The target is ribosomal RNA large subunit methyltransferase H from a Clostridiales bacterium.

Target sequence: MPVTVIAVGKMGDMYAQAAQQYVTRLQPYDKVRVVEVPDQREPDKPVPALMERAMDKEGQAILSHIKPQDHVIALCIEGRCMHSPGFARRMGELRDAGKTVVFVIGGSLGLHEQVLKRADQTLSLSDMTFPHQLARVMLLEQIYRAYKILAGERYHK

Starting minibinder sequence: MEEALRRLKGSGNKKEVFRRMEEDPEYYERFMEIIREGDGPNAFINILRLLDEIRREQEERRR

Predicted starting complex, target first:
């Protein structure tokens, strides 16, 4: 099952190294790639119109990497929080349905409504907001753990 | 892990906790150790525990 993670903005060295570790570990299970789109500069004054414009530009860049048949999962705090076995079961269902899965992680500005409207589902890593770079690492870890669970699921359950 | 998450959510300065994990050489290395133990304990849980430790130290310093 092809998996793409679309994320806004660049990663610092620590987070980039951590993310690469998980991408490498995922190779035996599935092809997982990370696509970075440019973040927009946060306005000096957070006027709603300027914030909306910046978020819209990020949203359009995200959507340009998404195909109509893709199953899109947007990360947001308001999304469904899934524990590891539940997330693994969902990933297995998507695999068995022959889906191409695209995860979307916003930057410091969050996700524009147009991205949330395109999403087929939402996901929350926790009911706490994390910095977007850490959230990217944590998502990759959860995907890796999901594939480990799926590989061992027959053995334990 | 729910207790660590609860304490982090209640913290008045979560941004500083995250910054210190990235910038303090000891915490940076501990984060990387968690990542390198890929088949070990749930990295998500261990990262939360590290963040909670940083939060606790930060609050003690403000005394």

Every structure and outcome here is a computational prediction, and none comes from an assay.

Problem: Binder arginine 36 hydrogen-bonds through the backbone to target Arg25, and alanine 43 rests against target Glu141. Is complex formation favoured or disfavoured by arginine 36 to alanine with alanine 43 to aspartate?

Solution: Strongly disfavoured, in the prediction. No reliable binding arrangement emerges. Aspartate may repel target Glu141, though either mutation could be responsible.

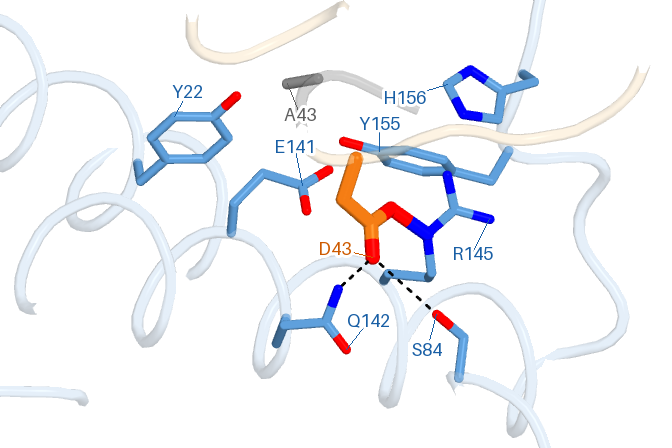
Alanine 43 (gray) to aspartate (orange), with target residues including Tyr22, Glu141 and Arg145 (blue). Throughout, dashed lines are the polar contacts of just the one model drawn; only those that persist from model to model count as bonds in the text.

Problem: Binder tyrosine 28 touches target Met14, while phenylalanine 44 meets target Leu125, Phe130, Met138 and Gln142. Should I prioritize tyrosine 28 to isoleucine with phenylalanine 44 to isoleucine?

Solution: No particular reason; predicted binding is about unchanged, so the starting design remains the template. The isoleucines keep target Met14, Met138 and Gln142 but lose Leu125 and Phe130, suggesting that neither aromatic ring is essential.

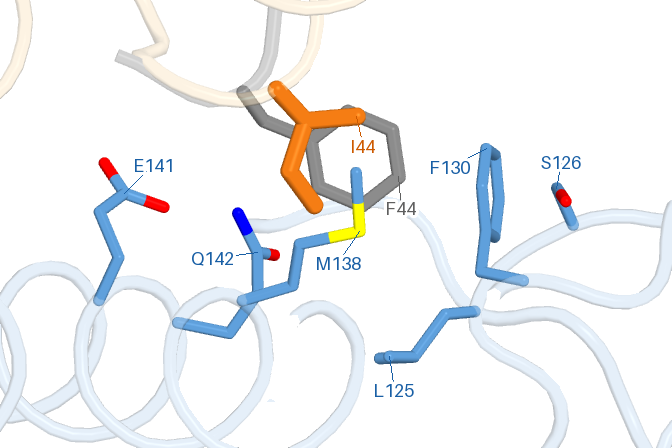
Phenylalanine 44 to isoleucine, with target Leu125, Phe130, Met138 and Gln142.

Problem: Binder methionine 21 contacts target Leu134, and leucine 51 grazes target Phe130 and Leu134. I can only afford improvements. Does methionine 21 to phenylalanine with leucine 51 to isoleucine qualify?

Solution: It doesn't; predicted binding goes down. The new ring meets target Met14 and Tyr15 instead, while binder Ile51 only brushes target Leu134. Binder Phe31 also loses that leucine, so poorer hydrophobic coverage may be the cause.

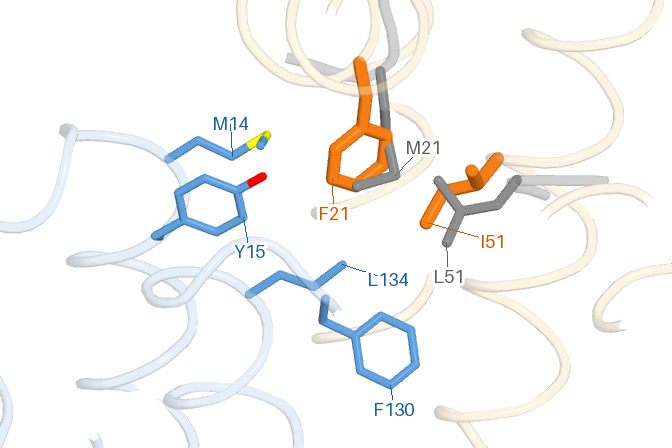
Methionine 21 to phenylalanine and leucine 51 to isoleucine, with target Met14, Tyr15, Phe130 and Leu134.

Problem: Proline 41, in a binder loop, skims target Arg145, and leucine 48, in helix 4, contacts target Phe130. Does proline 41 to glutamate with leucine 48 to isoleucine weaken or strengthen association?

Solution: It strengthens the modelled association, and both mutations enter the template. Binder Glu41 and Asp39 gain backbone hydrogen bonds to target Arg145 and Lys148 respectively, while the isoleucine reaches target Met138 as well as Phe130. An acidic loop beside basic residues and snugger hydrophobic packing could each contribute.

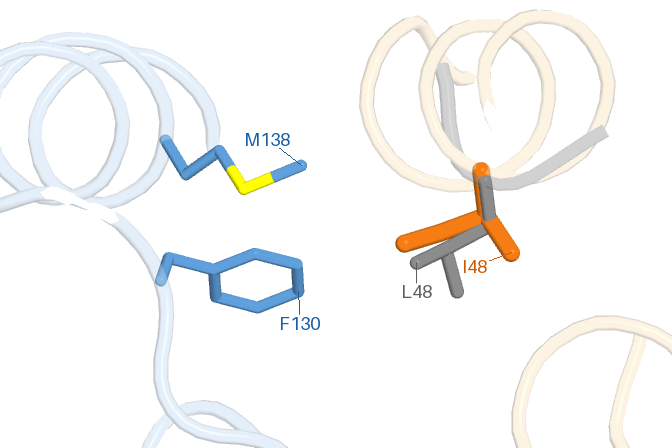
Leucine 48 to isoleucine, with target Phe130 and Met138.

Problem: Binder glycine 38 makes a backbone hydrogen bond to target Arg145, and isoleucine 48 lies against target Phe130 and Met138. Would glycine 38 to phenylalanine with isoleucine 48 to valine be a gain or a loss?

Solution: A large predicted loss, leaving the binder's placement uncertain. The loop may need glycine's flexibility, or valine may be too short for the hydrophobic patch.

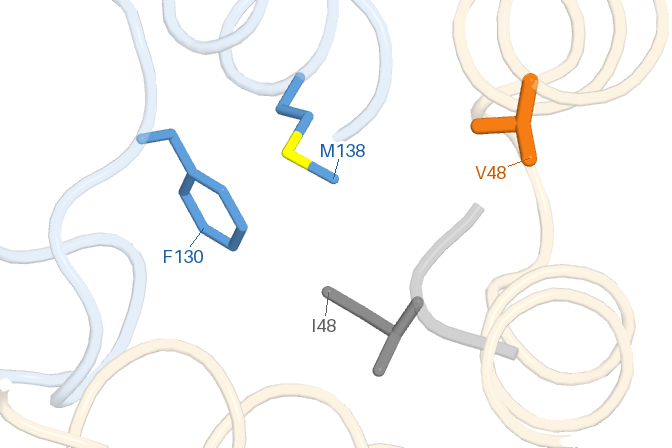
Isoleucine 48 to valine, overlaid on the template's pose, with target Phe130 and Met138.

Problem: Binder glutamate 22 touches target Met14 and hydrogen-bonds to Tyr15. Binder aspartate 39 hydrogen-bonds to target Tyr144 and forms a salt bridge with Lys148. Is complex formation favoured or disfavoured by glutamate 22 to arginine with aspartate 39 to glutamate?

Solution: Heavily disfavoured, as computed, with no dependable structure. Arginine cannot accept hydrogen bonds as glutamate does, and a longer acid at 39 might overshoot its partners.

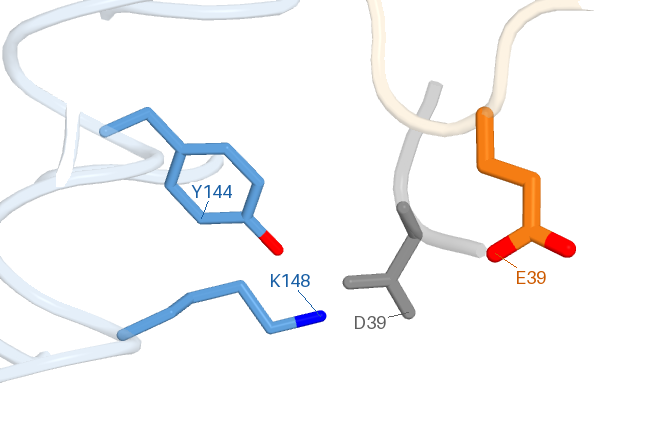
Aspartate 39 to glutamate, overlaid on the template's pose, with target Tyr144 and Lys148.

Problem: Binder leucine 8, in helix 1, contacts target Met128, and alanine 43 contacts target Glu141. With a budget only for improvements, does leucine 8 to alanine with alanine 43 to leucine qualify?

Solution: It doesn't; predicted binding drops sharply. Binder Ala8 holds no lasting contact, while Leu43 touches target Tyr22 and Glu141. Binder Asp39 loses its backbone bond to target Lys148. Lost packing at 8 or crowding at 43 could outweigh the added contact.

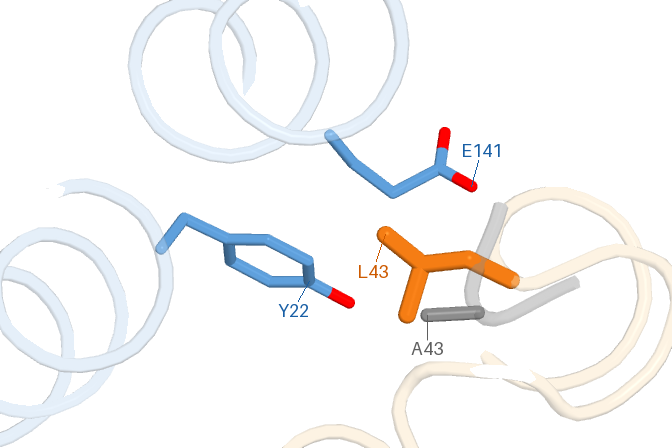
Alanine 43 to leucine, with target Tyr22 and Glu141.

Problem: Binder lysine 14 touches target Met128, and isoleucine 35, in helix 3, nestles against target Ala18, Gln21 and Tyr22. Does lysine 14 to asparagine with isoleucine 35 to glycine weaken or strengthen association?

Solution: It greatly weakens the predicted association. Asparagine scarcely reaches target Met128, and glycine keeps only a backbone bond to target Arg25. Lost packing is the likely cost, and glycine may also loosen the helix.

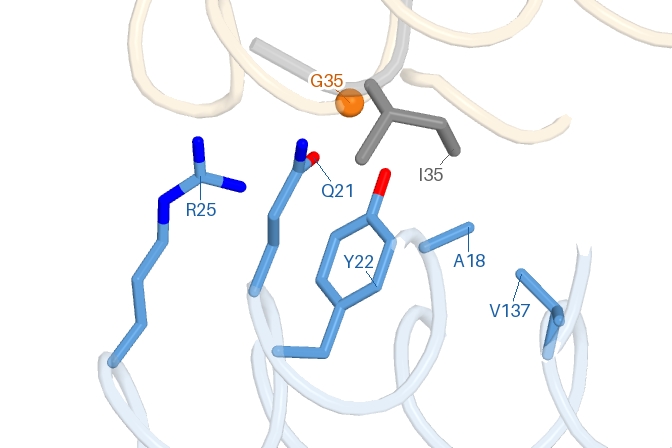
Isoleucine 35 to glycine, with target Ala18, Gln21, Tyr22 and Arg25.

Problem: Binder phenylalanine 18 sits among target Met128, Phe130, Pro131 and Leu134, while aspartate 39 bonds to target Tyr144 and Lys148. Would phenylalanine 18 to aspartate with aspartate 39 to tyrosine be a gain or a loss?

Solution: A large computed loss, without a trustworthy complex. Burying a charge in a hydrophobic patch is probably costly, and tyrosine cannot replace the salt bridge.

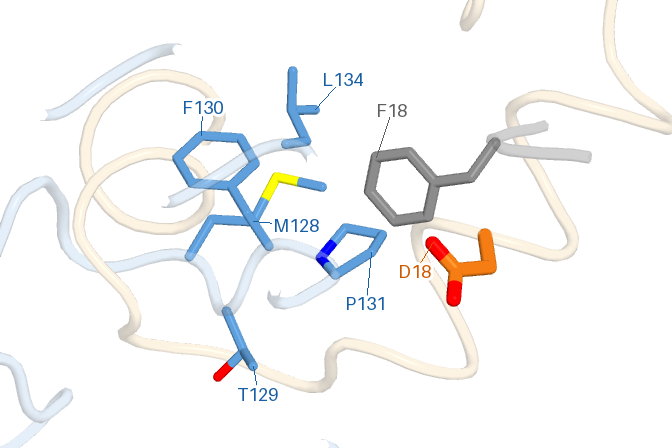
Phenylalanine 18 to aspartate, overlaid on the template's pose, with target Met128, Phe130, Pro131 and Leu134.

Problem: Binder glutamate 22 engages target Met14 and Tyr15, and asparagine 42 brushes target Glu141, Gln142 and Arg145. Is complex formation favoured or disfavoured by glutamate 22 to alanine with asparagine 42 to aspartate?

Solution: Disfavoured, as modelled. Alanine loses the hydrogen bond to target Tyr15 and most of the packing. Aspartate forms a salt bridge with target Arg145, but repulsion from nearby target Glu141 may offset it.

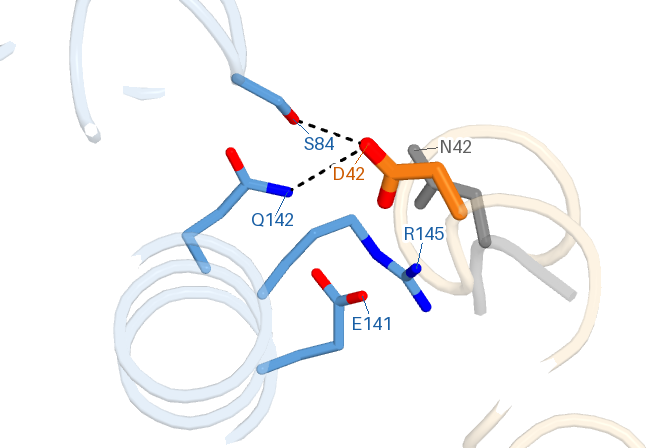
Asparagine 42 to aspartate, with target Glu141, Gln142 and Arg145.

Problem: Binder glutamate 22 hydrogen-bonds to target Tyr15, and glycine 38 to target Arg145. Should I prioritize glutamate 22 to leucine with glycine 38 to lysine?

Solution: No, deprioritize it; predicted binding falls steeply. This candidate cannot be placed reliably. Leucine's side chain cannot hydrogen-bond, and lysine may strain the loop or repel target Arg145.

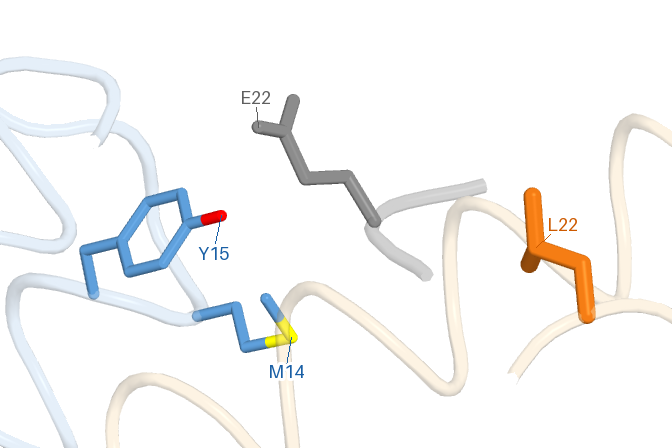
Glutamate 22 to leucine, overlaid on the template's pose, with target Met14 and Tyr15.

Problem: Start again from those bonds to target Tyr15 and Arg145. If I fund only improvements, does binder glutamate 22 to lysine with glycine 38 to tryptophan qualify?

Solution: It doesn't; expected binding goes far down, and the contacts are uncertain. Lysine's side chain offers no hydrogen-bond acceptor, and tryptophan may not fit where glycine does.

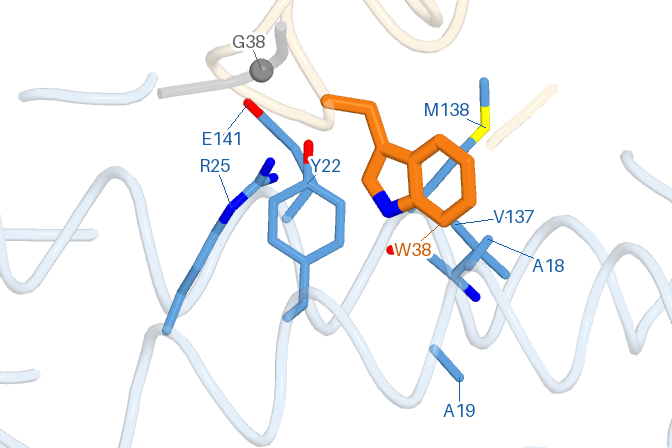
Glycine 38 to tryptophan, overlaid on the template's pose, with target Tyr22, Arg25 and Glu141.

Problem: Binder tyrosine 28 touches target Met14, and isoleucine 35 meets target Ala18, Gln21 and Tyr22. Does tyrosine 28 to arginine with isoleucine 35 to valine weaken or strengthen association?

Solution: Neither appreciably, by prediction, so the template stays. Both new residues keep those partners. Arginine's aliphatic stem may stand in for the ring, and valine, unlike glycine, seems large enough to preserve the packing.

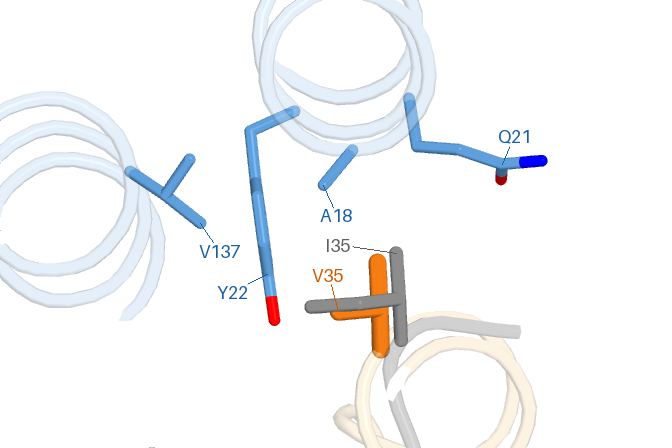
Isoleucine 35 to valine, with target Ala18, Gln21 and Tyr22.

Problem: Binder tyrosine 28 rests on target Met14, while loop glycine 40 has no consistent partner. Would tyrosine 28 to arginine with glycine 40 to lysine be a gain or a loss?

Solution: A predicted gain, and both mutations join the template. Arginine keeps target Met14, and lysine finds no steady partner. Binder Met21 regains target Leu134, but other contacts lapse, including binder Asp39's bond to target Tyr144. The contacts do not explain the gain, and neither mutation is tested alone.

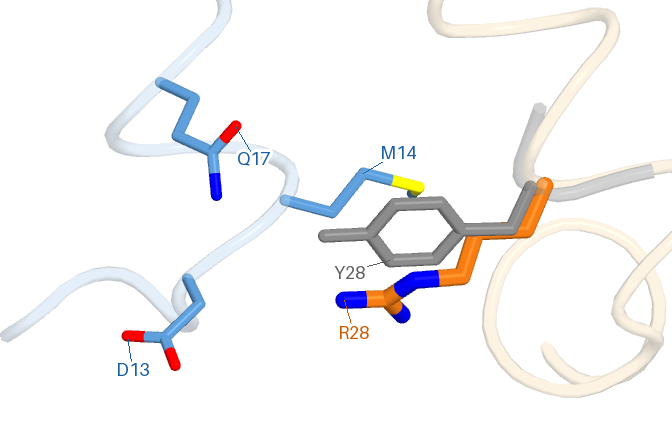
Tyrosine 28 to arginine, with target Asp13, Met14 and Gln17.

Problem: Binder glycine 12, in a loop, makes no regular contact, and alanine 43 now just grazes target Tyr22, Glu141 and Arg145. Is complex formation favoured or disfavoured by glycine 12 to proline with alanine 43 to glycine?

Solution: Strongly disfavoured, in the prediction. Proline meets target Met128 and glycine makes a backbone bond to target Glu141, but the binder shifts, and its Leu5, Lys9 and Met21 lose contacts. Stiffening the loop or loosening helix 4 could cause this.

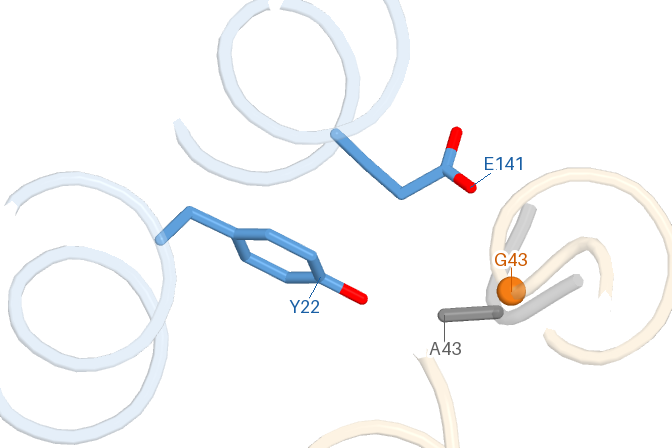
Alanine 43 to glycine, with target Tyr22 and Glu141.

Problem: Binder aspartate 39 now touches target Arg25 and makes a backbone bond to Lys148. Binder alanine 43 skims target Tyr22, Glu141 and Arg145. Should I prioritize aspartate 39 to glutamate with alanine 43 to glycine?

Solution: No, deprioritize it; computed binding falls sharply, with no credible docking. The longer acid may misfit, or glycine may destabilize helix 4.

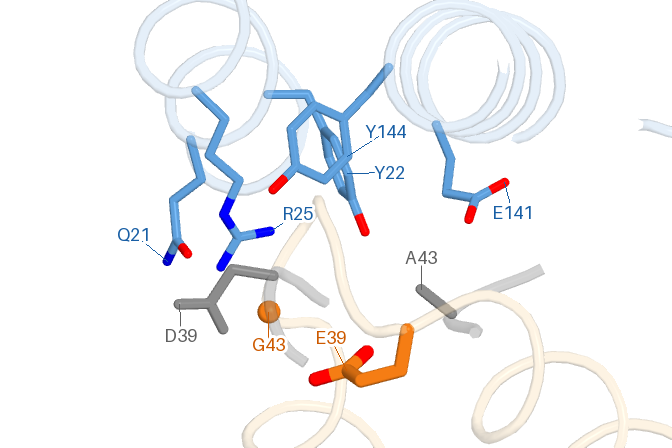
Aspartate 39 to glutamate and alanine 43 to glycine, overlaid on the template's pose, with target Tyr22, Arg25, Glu141 and Tyr144.

The best design combines tyrosine 28 to arginine, glycine 40 to lysine, proline 41 to glutamate and leucine 48 to isoleucine. Its interface is confidently modelled, and it is predicted to bind far better than the start.

Final sequence: MEEALRRLKGSGNKKEVFRRMEEDPEYRERFMEIIREGDKENAFINIIRLLDEIRREQEERRR

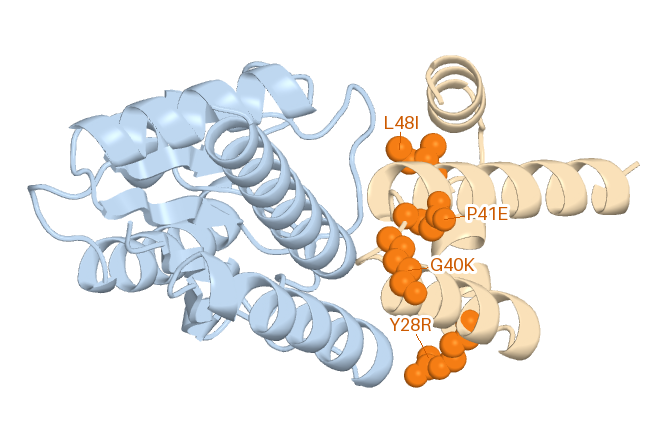
The final complex, with the target pale blue, the binder pale orange and the mutated side chains as orange spheres.

Against this target, the predictions favour a broad hydrophobic face. Binder Phe18 covers target Met128, Phe130, Pro131 and Leu134. Binder Met21 and Phe31 span target Tyr15 and Leu134, while binder Phe44, Ile47 and Ile48 gather around target Met138. Binder position 35 suits a branched hydrophobic side chain, whereas 28 accepts varied chemistry.

Among polar contacts, they favour binder Glu22 bonding to target Tyr15, and a loop with Gly38, Asp39, Lys40 and Glu41 near target Arg145 and Lys148, with alanine at binder position 43. They argue against charge at binder position 18, bulk at 38, a longer acid at 39, and glycine at helical positions 35 and 43. Because every candidate pairs two mutations, these single-position preferences remain inferences.